Interviewer: The target is the LSM domain-containing protein from Planctomycetota, and the binder is a 94-residue minibinder.
Target sequence: MGRSVEESLVEELAGLVGRPVVLDTAGSVVYLGTLLKISGAGFWLGDADLHDTSEGHATKEGYILEAKNVGIRVNRKHLFVLRSAVISLSALEDVSDS
Starting binder sequence: SWSEKQIKQLFNELVDGFEEAMARFDYGGDSDKMFAIMKKAEANVEILLLKYLKDGSVTEADIKKLFPELTDAQVKKLYEVFVSIVEKFKERNQ

Backbone model:
């Protein structure tokens, strides 16, 4: 039961490798970038945007939608994000416009 | 002595610990350098763990040899991470 769910989740996460992703956090920071690798300690991103939404007027959702439509505003060629910092991971292309 | 499963678990914990510590090091904004060094974690932890299993110890010099790019302070941090994880693992698997 739980093992089966974990295996399906791992397969979904592995399918994200090579794709632009969104790593959301509990705070105001969001990470966007190409997912290069998932390791036990965290996520390896290329062409990444480390963005703190507390510094602007856009919401996280608004910023993420802009990135989906216009492209990621790369400010880090490489970025490692600790697993403990992330509450959700999704493909940027799957973000809803509504 | 530890089983094959226990050794694999310890290896994974050490790799995770090294990657976590190295992610926090200062690379002067050189993200290529950061990734190049962090990518060595799996192979280098395997070497260090095998030495620990054979000799009963690992030293800062052993780590410096495997990570010559790191400062002495960063090497010491990795040594502390190694020792801490091994000691906690020993306590859990007495």
């Amino acid at each position: 039961m739980g093992r089966s769910v974990e295996e399906s989740l791992v397969e979904e996460l592995a399918g994200l490798v090579g794709r632009p992703v969104v790593l959301d956090t509990a705070g105001s920071v969001v990470y966007l970038g190409t997912l290069l690798k998932i390791s036990g300690a965290g996520f390896w991103l290329g062409d990444a945007d480390l963005h703190d939404t507390s510094e602007g007027h856009a919401t996280k959702e608004g910023y993420i939608l802009e990135a989906k439509n216009v492209g990621i505003r790369v400010n880090r060629k490489h970025l490692f994000v600790l697993r403990s910092a992330v509450i959700s991971l999704s493909a940027l292309e799957d973000v809803s416009d509504s | 002595s530890w089983s094959e499963k226990q050794i694999k678990q310890l290896f994974n914990e050490l790799v995770d610990g090294f990657e976590e510590a190295m992610a926090r090091f200062d690379y002067g904004g050189d993200s290529d350098k950061m990734f190049a060094i962090m990518k060595k974690a799996e192979a280098n932890v395997e070497i260090l763990l095998l030495k620990y299993l054979k000799d009963g110890s690992v030293t800062e010099a052993d780590i410096k040899k495997l990570f010559p790019e790191l400062t002495d302070a960063q090497v010491k941090k990795l040594y502390e991470v190694f020792v801490s994880i091994v000691e906690k693992f020993k306590e859990r698997n007495q």
Everything said here about structure and binding is inferred by computation, not observed in an experiment. The first mutant carries D16T, E20Y and S31L. What do the old residues do?

Designer: Asp16 and Glu20, on the binder's helix 1, rest against the target's Gly40 and Leu82. Ser31, on helix 2, touches His78 and its side chain hydrogen-bonds to that residue's backbone. The mutant comes out far behind the starting design in the prediction, so the start remains the best design so far. Thr16 reaches Gly40 and Ala41, Tyr20 keeps Leu82, and Leu31 shifts to Arg76. Glu42 gains a salt bridge to the target's Lys37, but Asp32 loses its polar contacts with Lys77 and His78. One likely factor is that leucine's side chain cannot hydrogen-bond as serine's does.

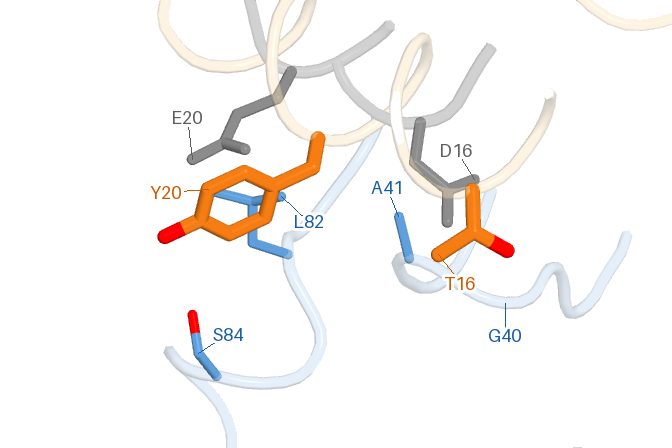
D16T and E20Y beside the target's Gly40, Ala41, Leu82 and Ser84, with the old side chains gray, the new ones orange and the target blue. These views use one predicted model apiece and draw its polar contacts as dashes; the text follows the consensus of the predictions, so the two can differ.

Interviewer: Next come A23G, R24Q and E42N.

Designer: Ala23 sits on helix 1 against the target's Phe80, while Arg24, beside it, makes only slight contact with Leu82. Glu42, on helix 2, is just within reach of Lys37. This mutant underperforms the best design so far in silico by a wide margin and is not kept. The model cannot place it reliably, so its new contacts are unknown. Plausibly, glycine offers Phe80 less surface than alanine, and asparagine lacks the negative charge that suits Lys37.

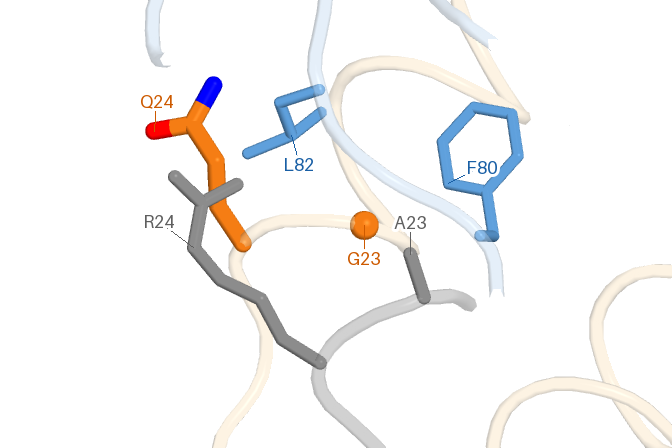
A23G and R24Q beside the target's Phe80 and Leu82.

Interviewer: What about R24Y with M38E?

Designer: Arg24 still has only its light touch on Leu82. Met38, on helix 2, is more deeply involved, lying against the target's Trp44 and Phe80. In the prediction the pair falls far behind, and the best design so far is unchanged. Again there is no trustworthy placement to read contacts from. The likelier culprit is M38E, since it sets a charge against two aromatic rings, though the two substitutions are not separated.

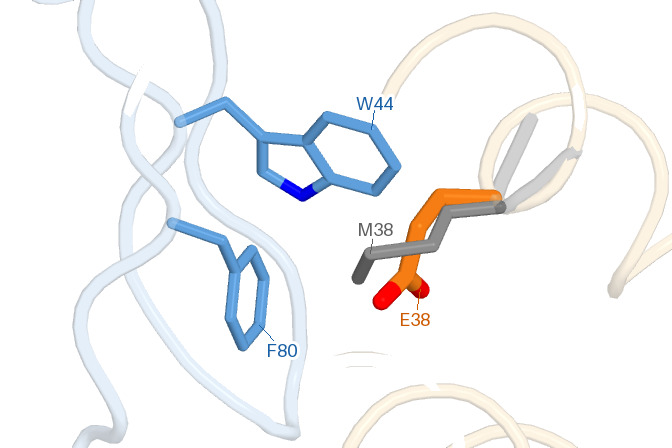
M38E, laid onto the earlier design's pose, beside the target's Trp44 and Phe80.

Interviewer: Then E19M and M38A, one on each helix.

Designer: Glu19, on helix 1, hydrogen-bonds to the target's Ser39, and Met38 covers Trp44 and Phe80. The double mutant underperforms in silico, again by a large margin, so the earlier design is retained. The model settles on no dependable position for it. Alanine is much smaller than methionine and probably covers less of the two rings, while methionine at 19 gives up glutamate's hydrogen bond. The shares of the two cannot be told apart.

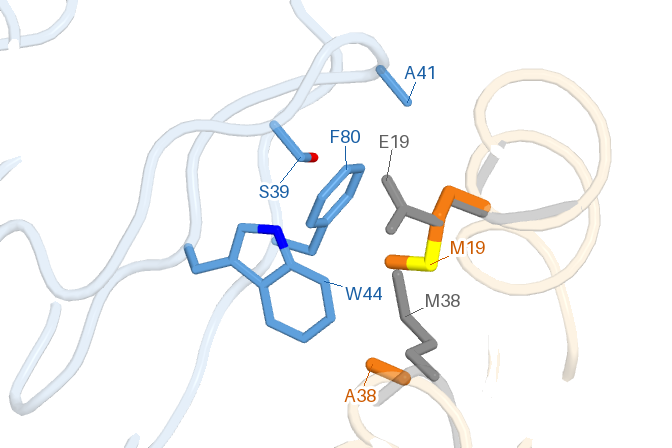
E19M and M38A, laid onto the earlier design's pose, beside the target's Ser39, Ala41, Trp44 and Phe80.

Interviewer: The next mutant changes three helix 2 residues: S31K, F35M and M38I.

Designer: Ser31 holds the backbone of His78. Phe35 is the broadest contact of the helix, touching the target's Trp44, His78, Leu79 and Phe80, and Met38 shares Trp44 and Phe80 with it. The mutant is predicted to be far worse than the best design so far, which stands. Its binding position is too uncertain to interpret. Losing the aromatic ring at 35 may well matter, but three simultaneous changes leave that unproven.

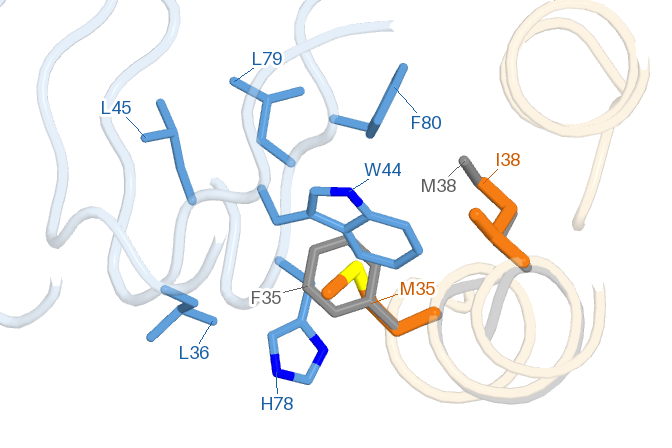
F35M and M38I, laid onto the earlier design's pose, beside the target's Leu36, Trp44, Leu45, His78, Leu79 and Phe80.

Interviewer: Now R24N, S31E and K39E.

Designer: Arg24 grazes Leu82, Ser31 bonds to the His78 backbone, and Lys39, further along helix 2, lies on the target's Trp44. The mutant comes out behind in the prediction, plainly though not drastically, and is dropped. Asn24 still grazes Leu82 and Glu39 still covers Trp44. Glu31 touches His78 and forms a salt bridge with Arg76, yet that gain does not carry the mutant ahead. Perhaps the lost serine hydrogen bond costs more than the new bridge returns.

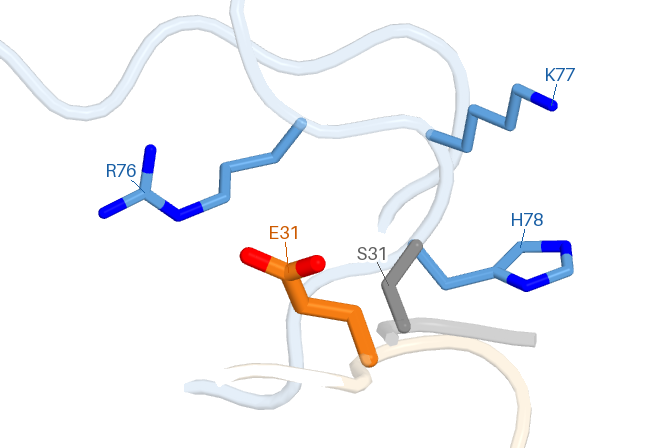
S31E beside the target's Arg76, Lys77 and His78.

Interviewer: S31Q and F35S come next, in the same stretch of helix 2.

Designer: The old residues are the serine bonded to His78's backbone and the phenylalanine spread over Trp44, His78, Leu79 and Phe80. Against the best design so far, the pair is far behind in silico, and nothing changes hands. No firm placement emerges for the mutant. Serine at 35 is small and polar, a poor substitute for an aromatic ring on a largely nonpolar patch, which is probably part of the trouble.

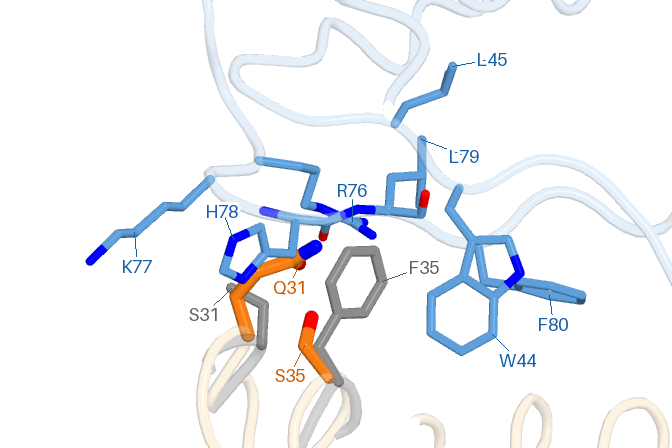
S31Q and F35S, laid onto the earlier design's pose, beside the target's Trp44, Leu45, Arg76, Lys77, His78, Leu79 and Phe80.

Interviewer: And E19R with E42M?

Designer: Glu19 hydrogen-bonds to Ser39 from helix 1, and Glu42 on helix 2 comes only marginally close to the target's Lys37. The prediction puts this mutant far behind, leaving the best design so far in place. The model is not sure where it sits. Both substitutions remove a negative charge, and Arg19 adds a positive one to a region that already holds Lys37, so charge is a reasonable suspect.

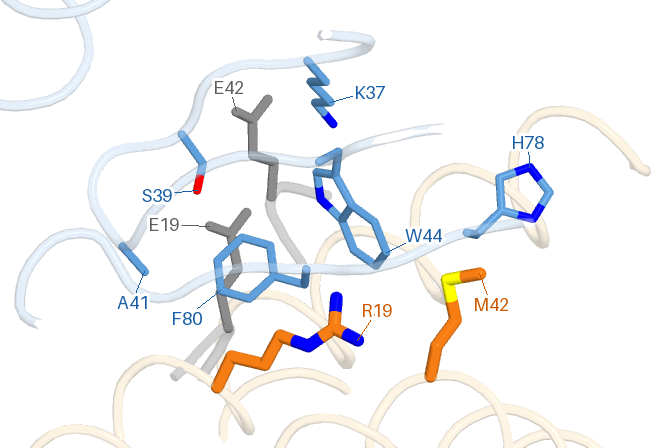
E19R and E42M beside the target's Lys37, Ser39, Ala41, Trp44, Phe80 and His78.

Interviewer: K39V and E42Y are both on helix 2. How do they do?

Designer: Lys39 lies on Trp44, and Glu42 has its marginal approach to Lys37. Together the substitutions underperform in silico by a clear margin, so they are not carried forward. Val39 stays on Trp44, but Tyr42 finds no lasting contact. Elsewhere Glu19 reaches Trp44, and Ala23 and Arg24 settle on Leu82, while Ser31 loses its packing on His78 and Asp32 its salt bridge with Lys77. The missing negative charge near Lys37 may contribute.

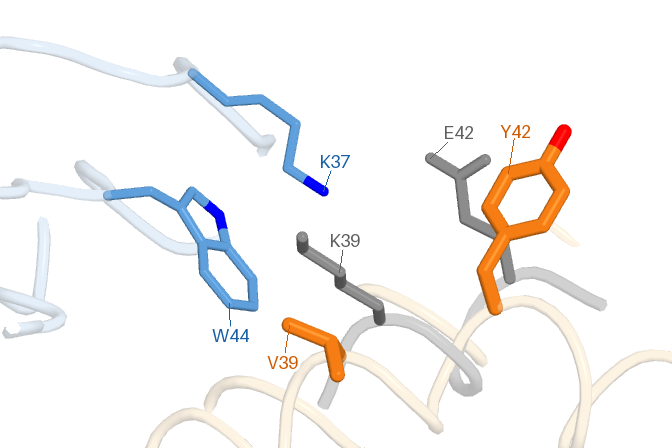
K39V and E42Y beside the target's Lys37 and Trp44.

Interviewer: The next mutant has R24K and D32S.

Designer: Arg24 just brushes Leu82. Asp32, on helix 2, forms a salt bridge with the target's Lys77 and a hydrogen bond to His78. The mutant draws level with the best design so far in the prediction, and with no gain to show, it is not adopted. Lys24 touches Leu82 as lightly as before, and Ser32 only skims Lys77 and His78. The Lys77 salt bridge therefore seems to contribute little overall, unless R24K is offsetting its loss.

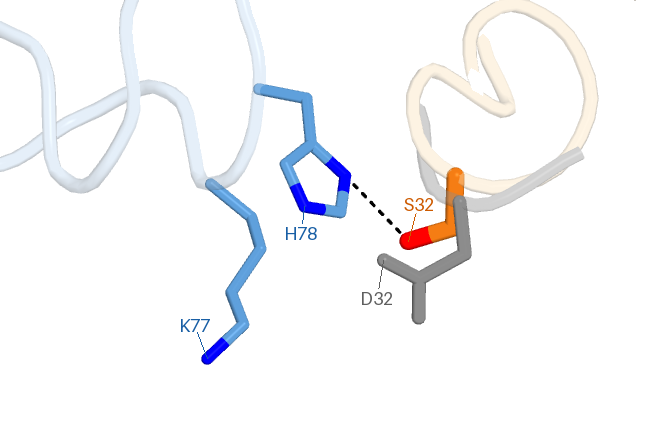
D32S beside the target's Lys77 and His78.

Interviewer: Now E19L, K33F and K39L.

Designer: Glu19 has its hydrogen bond to Ser39, Lys33 on helix 2 makes no steady contact with the target, and Lys39 lies on Trp44. This mutant outperforms the best design so far in silico and takes its place. Leu19 now rests on the target's Ala41 and Trp44, Leu39 keeps Trp44, and Phe33 still touches nothing steadily. Ala23 and Arg24 both pack on Leu82. Asp32 trades its salt bridge for a hydrogen bond to His78's backbone. Nonpolar side chains near Trp44 are a likely help, though the three substitutions are not tested apart.

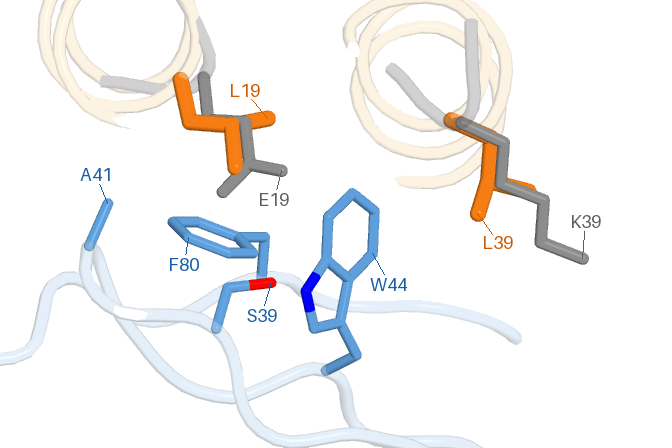
E19L and K39L beside the target's Ser39, Ala41, Trp44 and Phe80.

Interviewer: So Leu19, Phe33 and Leu39 are now in the design. On top of them come M34Q and L39Q.

Designer: Met34, on helix 2, packs on the target's Phe80, and Leu39 on Trp44. The mutant comes out ahead in the prediction and becomes the best design so far. Gln34 makes only slight contact with Phe80, while Gln39 still lies on Trp44. The contacts do not explain the gain, since one weakens and the other merely persists. They do suggest that position 39 can be polar and still cover the tryptophan.

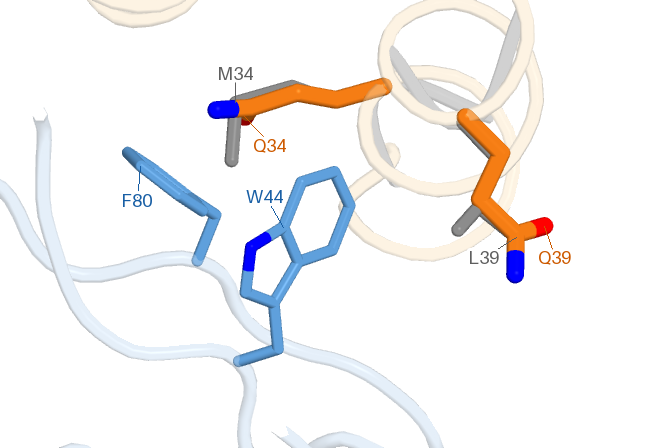
M34Q and L39Q beside the target's Trp44 and Phe80.

Interviewer: L19M and F35L are next.

Designer: Leu19 rests on Ala41 and Trp44, and Phe35 now touches the target's Leu36, Trp44, His78 and Leu79. The pair is predicted to be far worse, so both original residues stay. The variant's position is not resolved with any confidence. Leucine is nonpolar like phenylalanine but has no ring, which hints that aromaticity counts at 35. L19M could also be responsible.

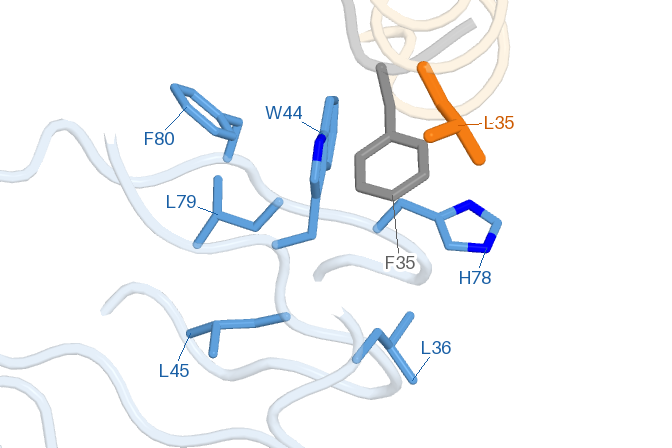
F35L beside the target's Leu36, Trp44, Leu45, His78, Leu79 and Phe80.

Interviewer: And L19I with Q39H?

Designer: Here Leu19 touches Ala41 and Trp44, and Gln39 covers Trp44. In silico the mutant underperforms badly, and the best design so far holds. Yet Ile19 keeps both contacts and adds Phe80, and His39 remains on Trp44. The contacts therefore do not account for the drop. Isoleucine is as greasy as leucine but branches differently, so side-chain shape at 19 is one possibility.

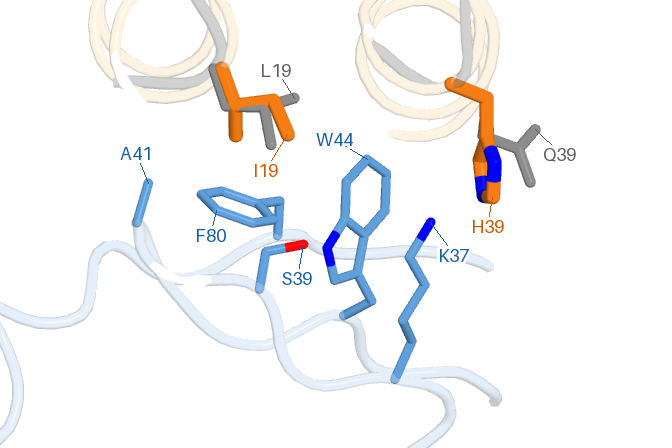
L19I and Q39H beside the target's Lys37, Ser39, Ala41, Trp44 and Phe80.

Interviewer: K8Q, I37V and E91A are spread over helices 1, 2 and 4. Do they meet the target?

Designer: None of the three old residues makes steady contact with it. The mutant still comes out behind in the prediction, by a plain margin, and is set aside. The new residues make no steady contact either, so the interface offers no explanation. An effect within the binder's own fold is possible, but nothing here shows it.

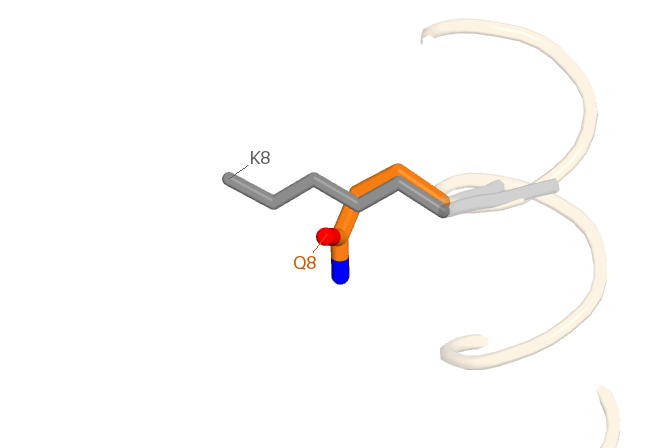
K8Q, with no target residue close enough to be drawn.

Interviewer: Y27F is in the loop between the first two helices, and A43P is on helix 2. What do they do?

Designer: Tyr27 and Ala43 both lie away from any steady target contact. The double mutant outperforms its parent in silico and is the new best design so far. Phe27 and Pro43 do not touch the target steadily either, so the contacts leave the gain unexplained. Phenylalanine lacks tyrosine's hydroxyl and proline is more rigid than alanine, but whether either property matters is open.

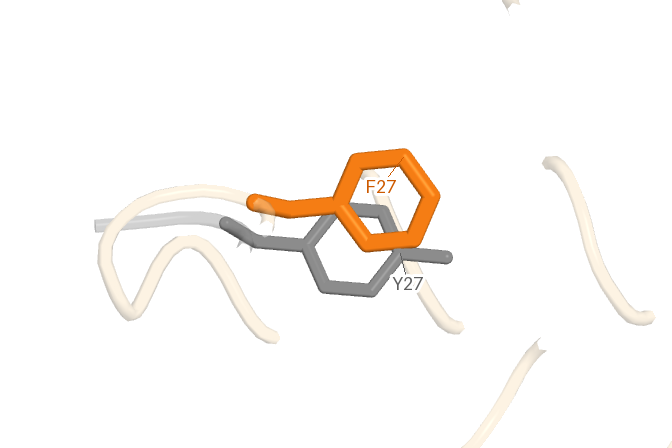
Y27F, with no target residue close enough to be drawn.

Interviewer: With Phe27 and Pro43 in place, the next mutant has G29S and F35L.

Designer: Gly29, in the same loop, has no steady target contact, whereas Phe35 touches Trp44, His78 and Leu79. The mutant falls far behind in the prediction and is rejected. The model gives no reliable placement. F35L again swaps a ring for a smaller, non-aromatic chain, a plausible cause, although G29S cannot be cleared.

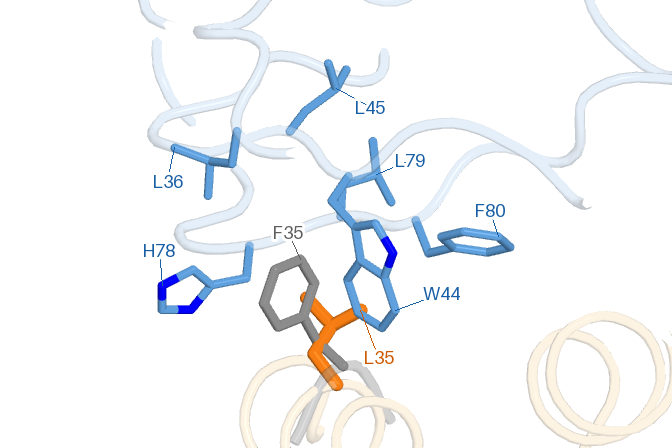
F35L beside the target's Leu36, Trp44, Leu45, His78, Leu79 and Phe80.

Interviewer: Then L19I and F35I together.

Designer: Leu19 holds Ala41 and Trp44, and Phe35 holds Trp44, His78 and Leu79. By the prediction this pair is far worse than the best design so far, which is kept. Where the mutant would sit remains unclear. Both isoleucines are nonpolar, so greasiness alone does not seem to be enough at these positions. The loss of the ring at 35 is a likely contributor.

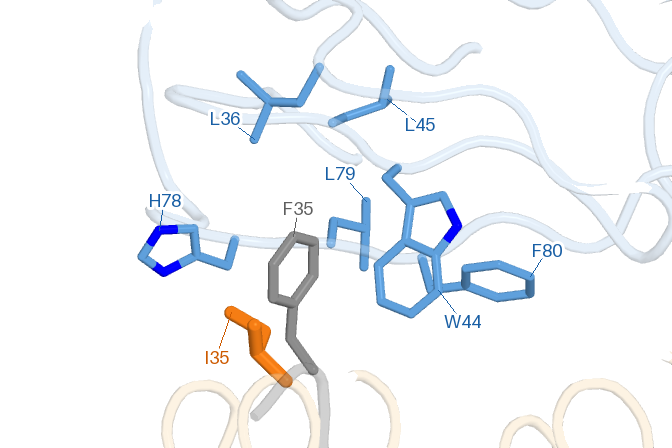
F35I, laid onto the earlier design's pose, beside the target's Leu36, Trp44, Leu45, His78, Leu79 and Phe80.

Interviewer: And R24D, D32A and Q39E?

Designer: Arg24 packs on Leu82, Asp32 hydrogen-bonds to His78, including its backbone, and Gln39 lies on Trp44. The mutant trails far behind in silico and is discarded. Asp24 loses its steady contact and Ala32 barely reaches His78, though Glu39 stays on Trp44. Asp16 picks up Ala41, while Glu42 loses a salt bridge with Lys37. Alanine's side chain cannot hydrogen-bond, which probably hurts at 32, but the three changes are confounded.

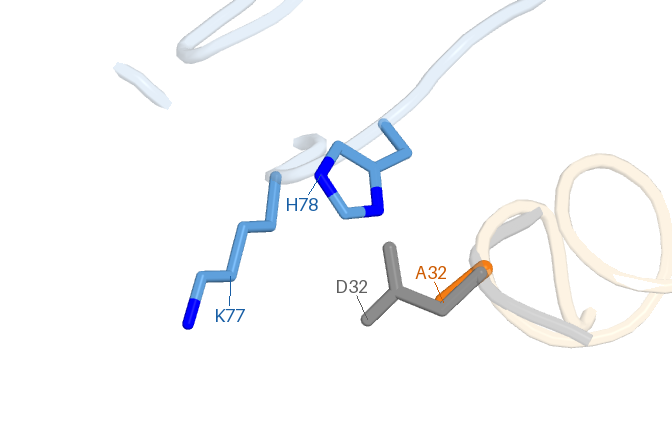
D32A beside the target's Lys77 and His78.

Interviewer: Which design is best overall?

Designer: The one with Phe27 and Pro43, which also carries Leu19, Phe33, Gln34 and Gln39. It is predicted to be far better than the start.
Best design sequence: SWSEKQIKQLFNELVDGFLEAMARFDFGGDSDFQFAIMQKAEPNVEILLLKYLKDGSVTEADIKKLFPELTDAQVKKLYEVFVSIVEKFKERNQ

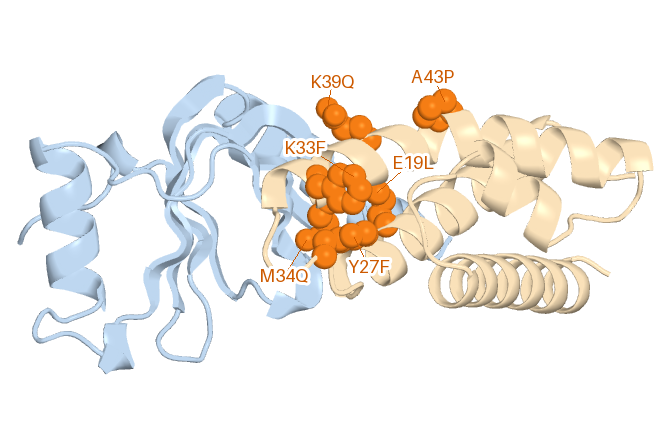
The whole final complex, with the target pale blue, the binder pale orange and the side chains that differ from the start as orange spheres.

Interviewer: What does this target want from a binder?

Designer: The predictions favor a nonpolar, partly aromatic core on helix 2. Phe35 belongs over Trp44, His78 and Leu79: methionine, serine, leucine and isoleucine all fall far behind there, though always alongside other changes. Met38 suits Trp44 and Phe80, and glutamate, alanine and isoleucine fare badly, with the same caveat.

On helix 1, leucine at 19 is favored against Ala41 and Trp44. Methionine and isoleucine are poor stand-ins in the combinations tried. Ala23 and Arg24 pack on Leu82. Lysine at 24 looks tolerable, while glycine at 23 and aspartate at 24 appear only in mutants that lose ground.

Around His78, a small hydrogen-bonding serine at 31 is the safest choice, since leucine, lysine, glutamate and glutamine all appear in losing mutants. Position 32 seems to want a side chain that can hydrogen-bond: aspartate is in the best design, serine roughly holds level, and alanine sits in a losing trio. Position 39 should cover Trp44, and glutamine does so in the best design, but that contact alone guarantees nothing. At 42, a negative charge facing Lys37 is worth keeping.

Avoid charge against the aromatic patch, and avoid trading away Phe35's ring. Substitutions far from the target deserve attention too, because some shift the prediction for reasons the contacts do not reveal.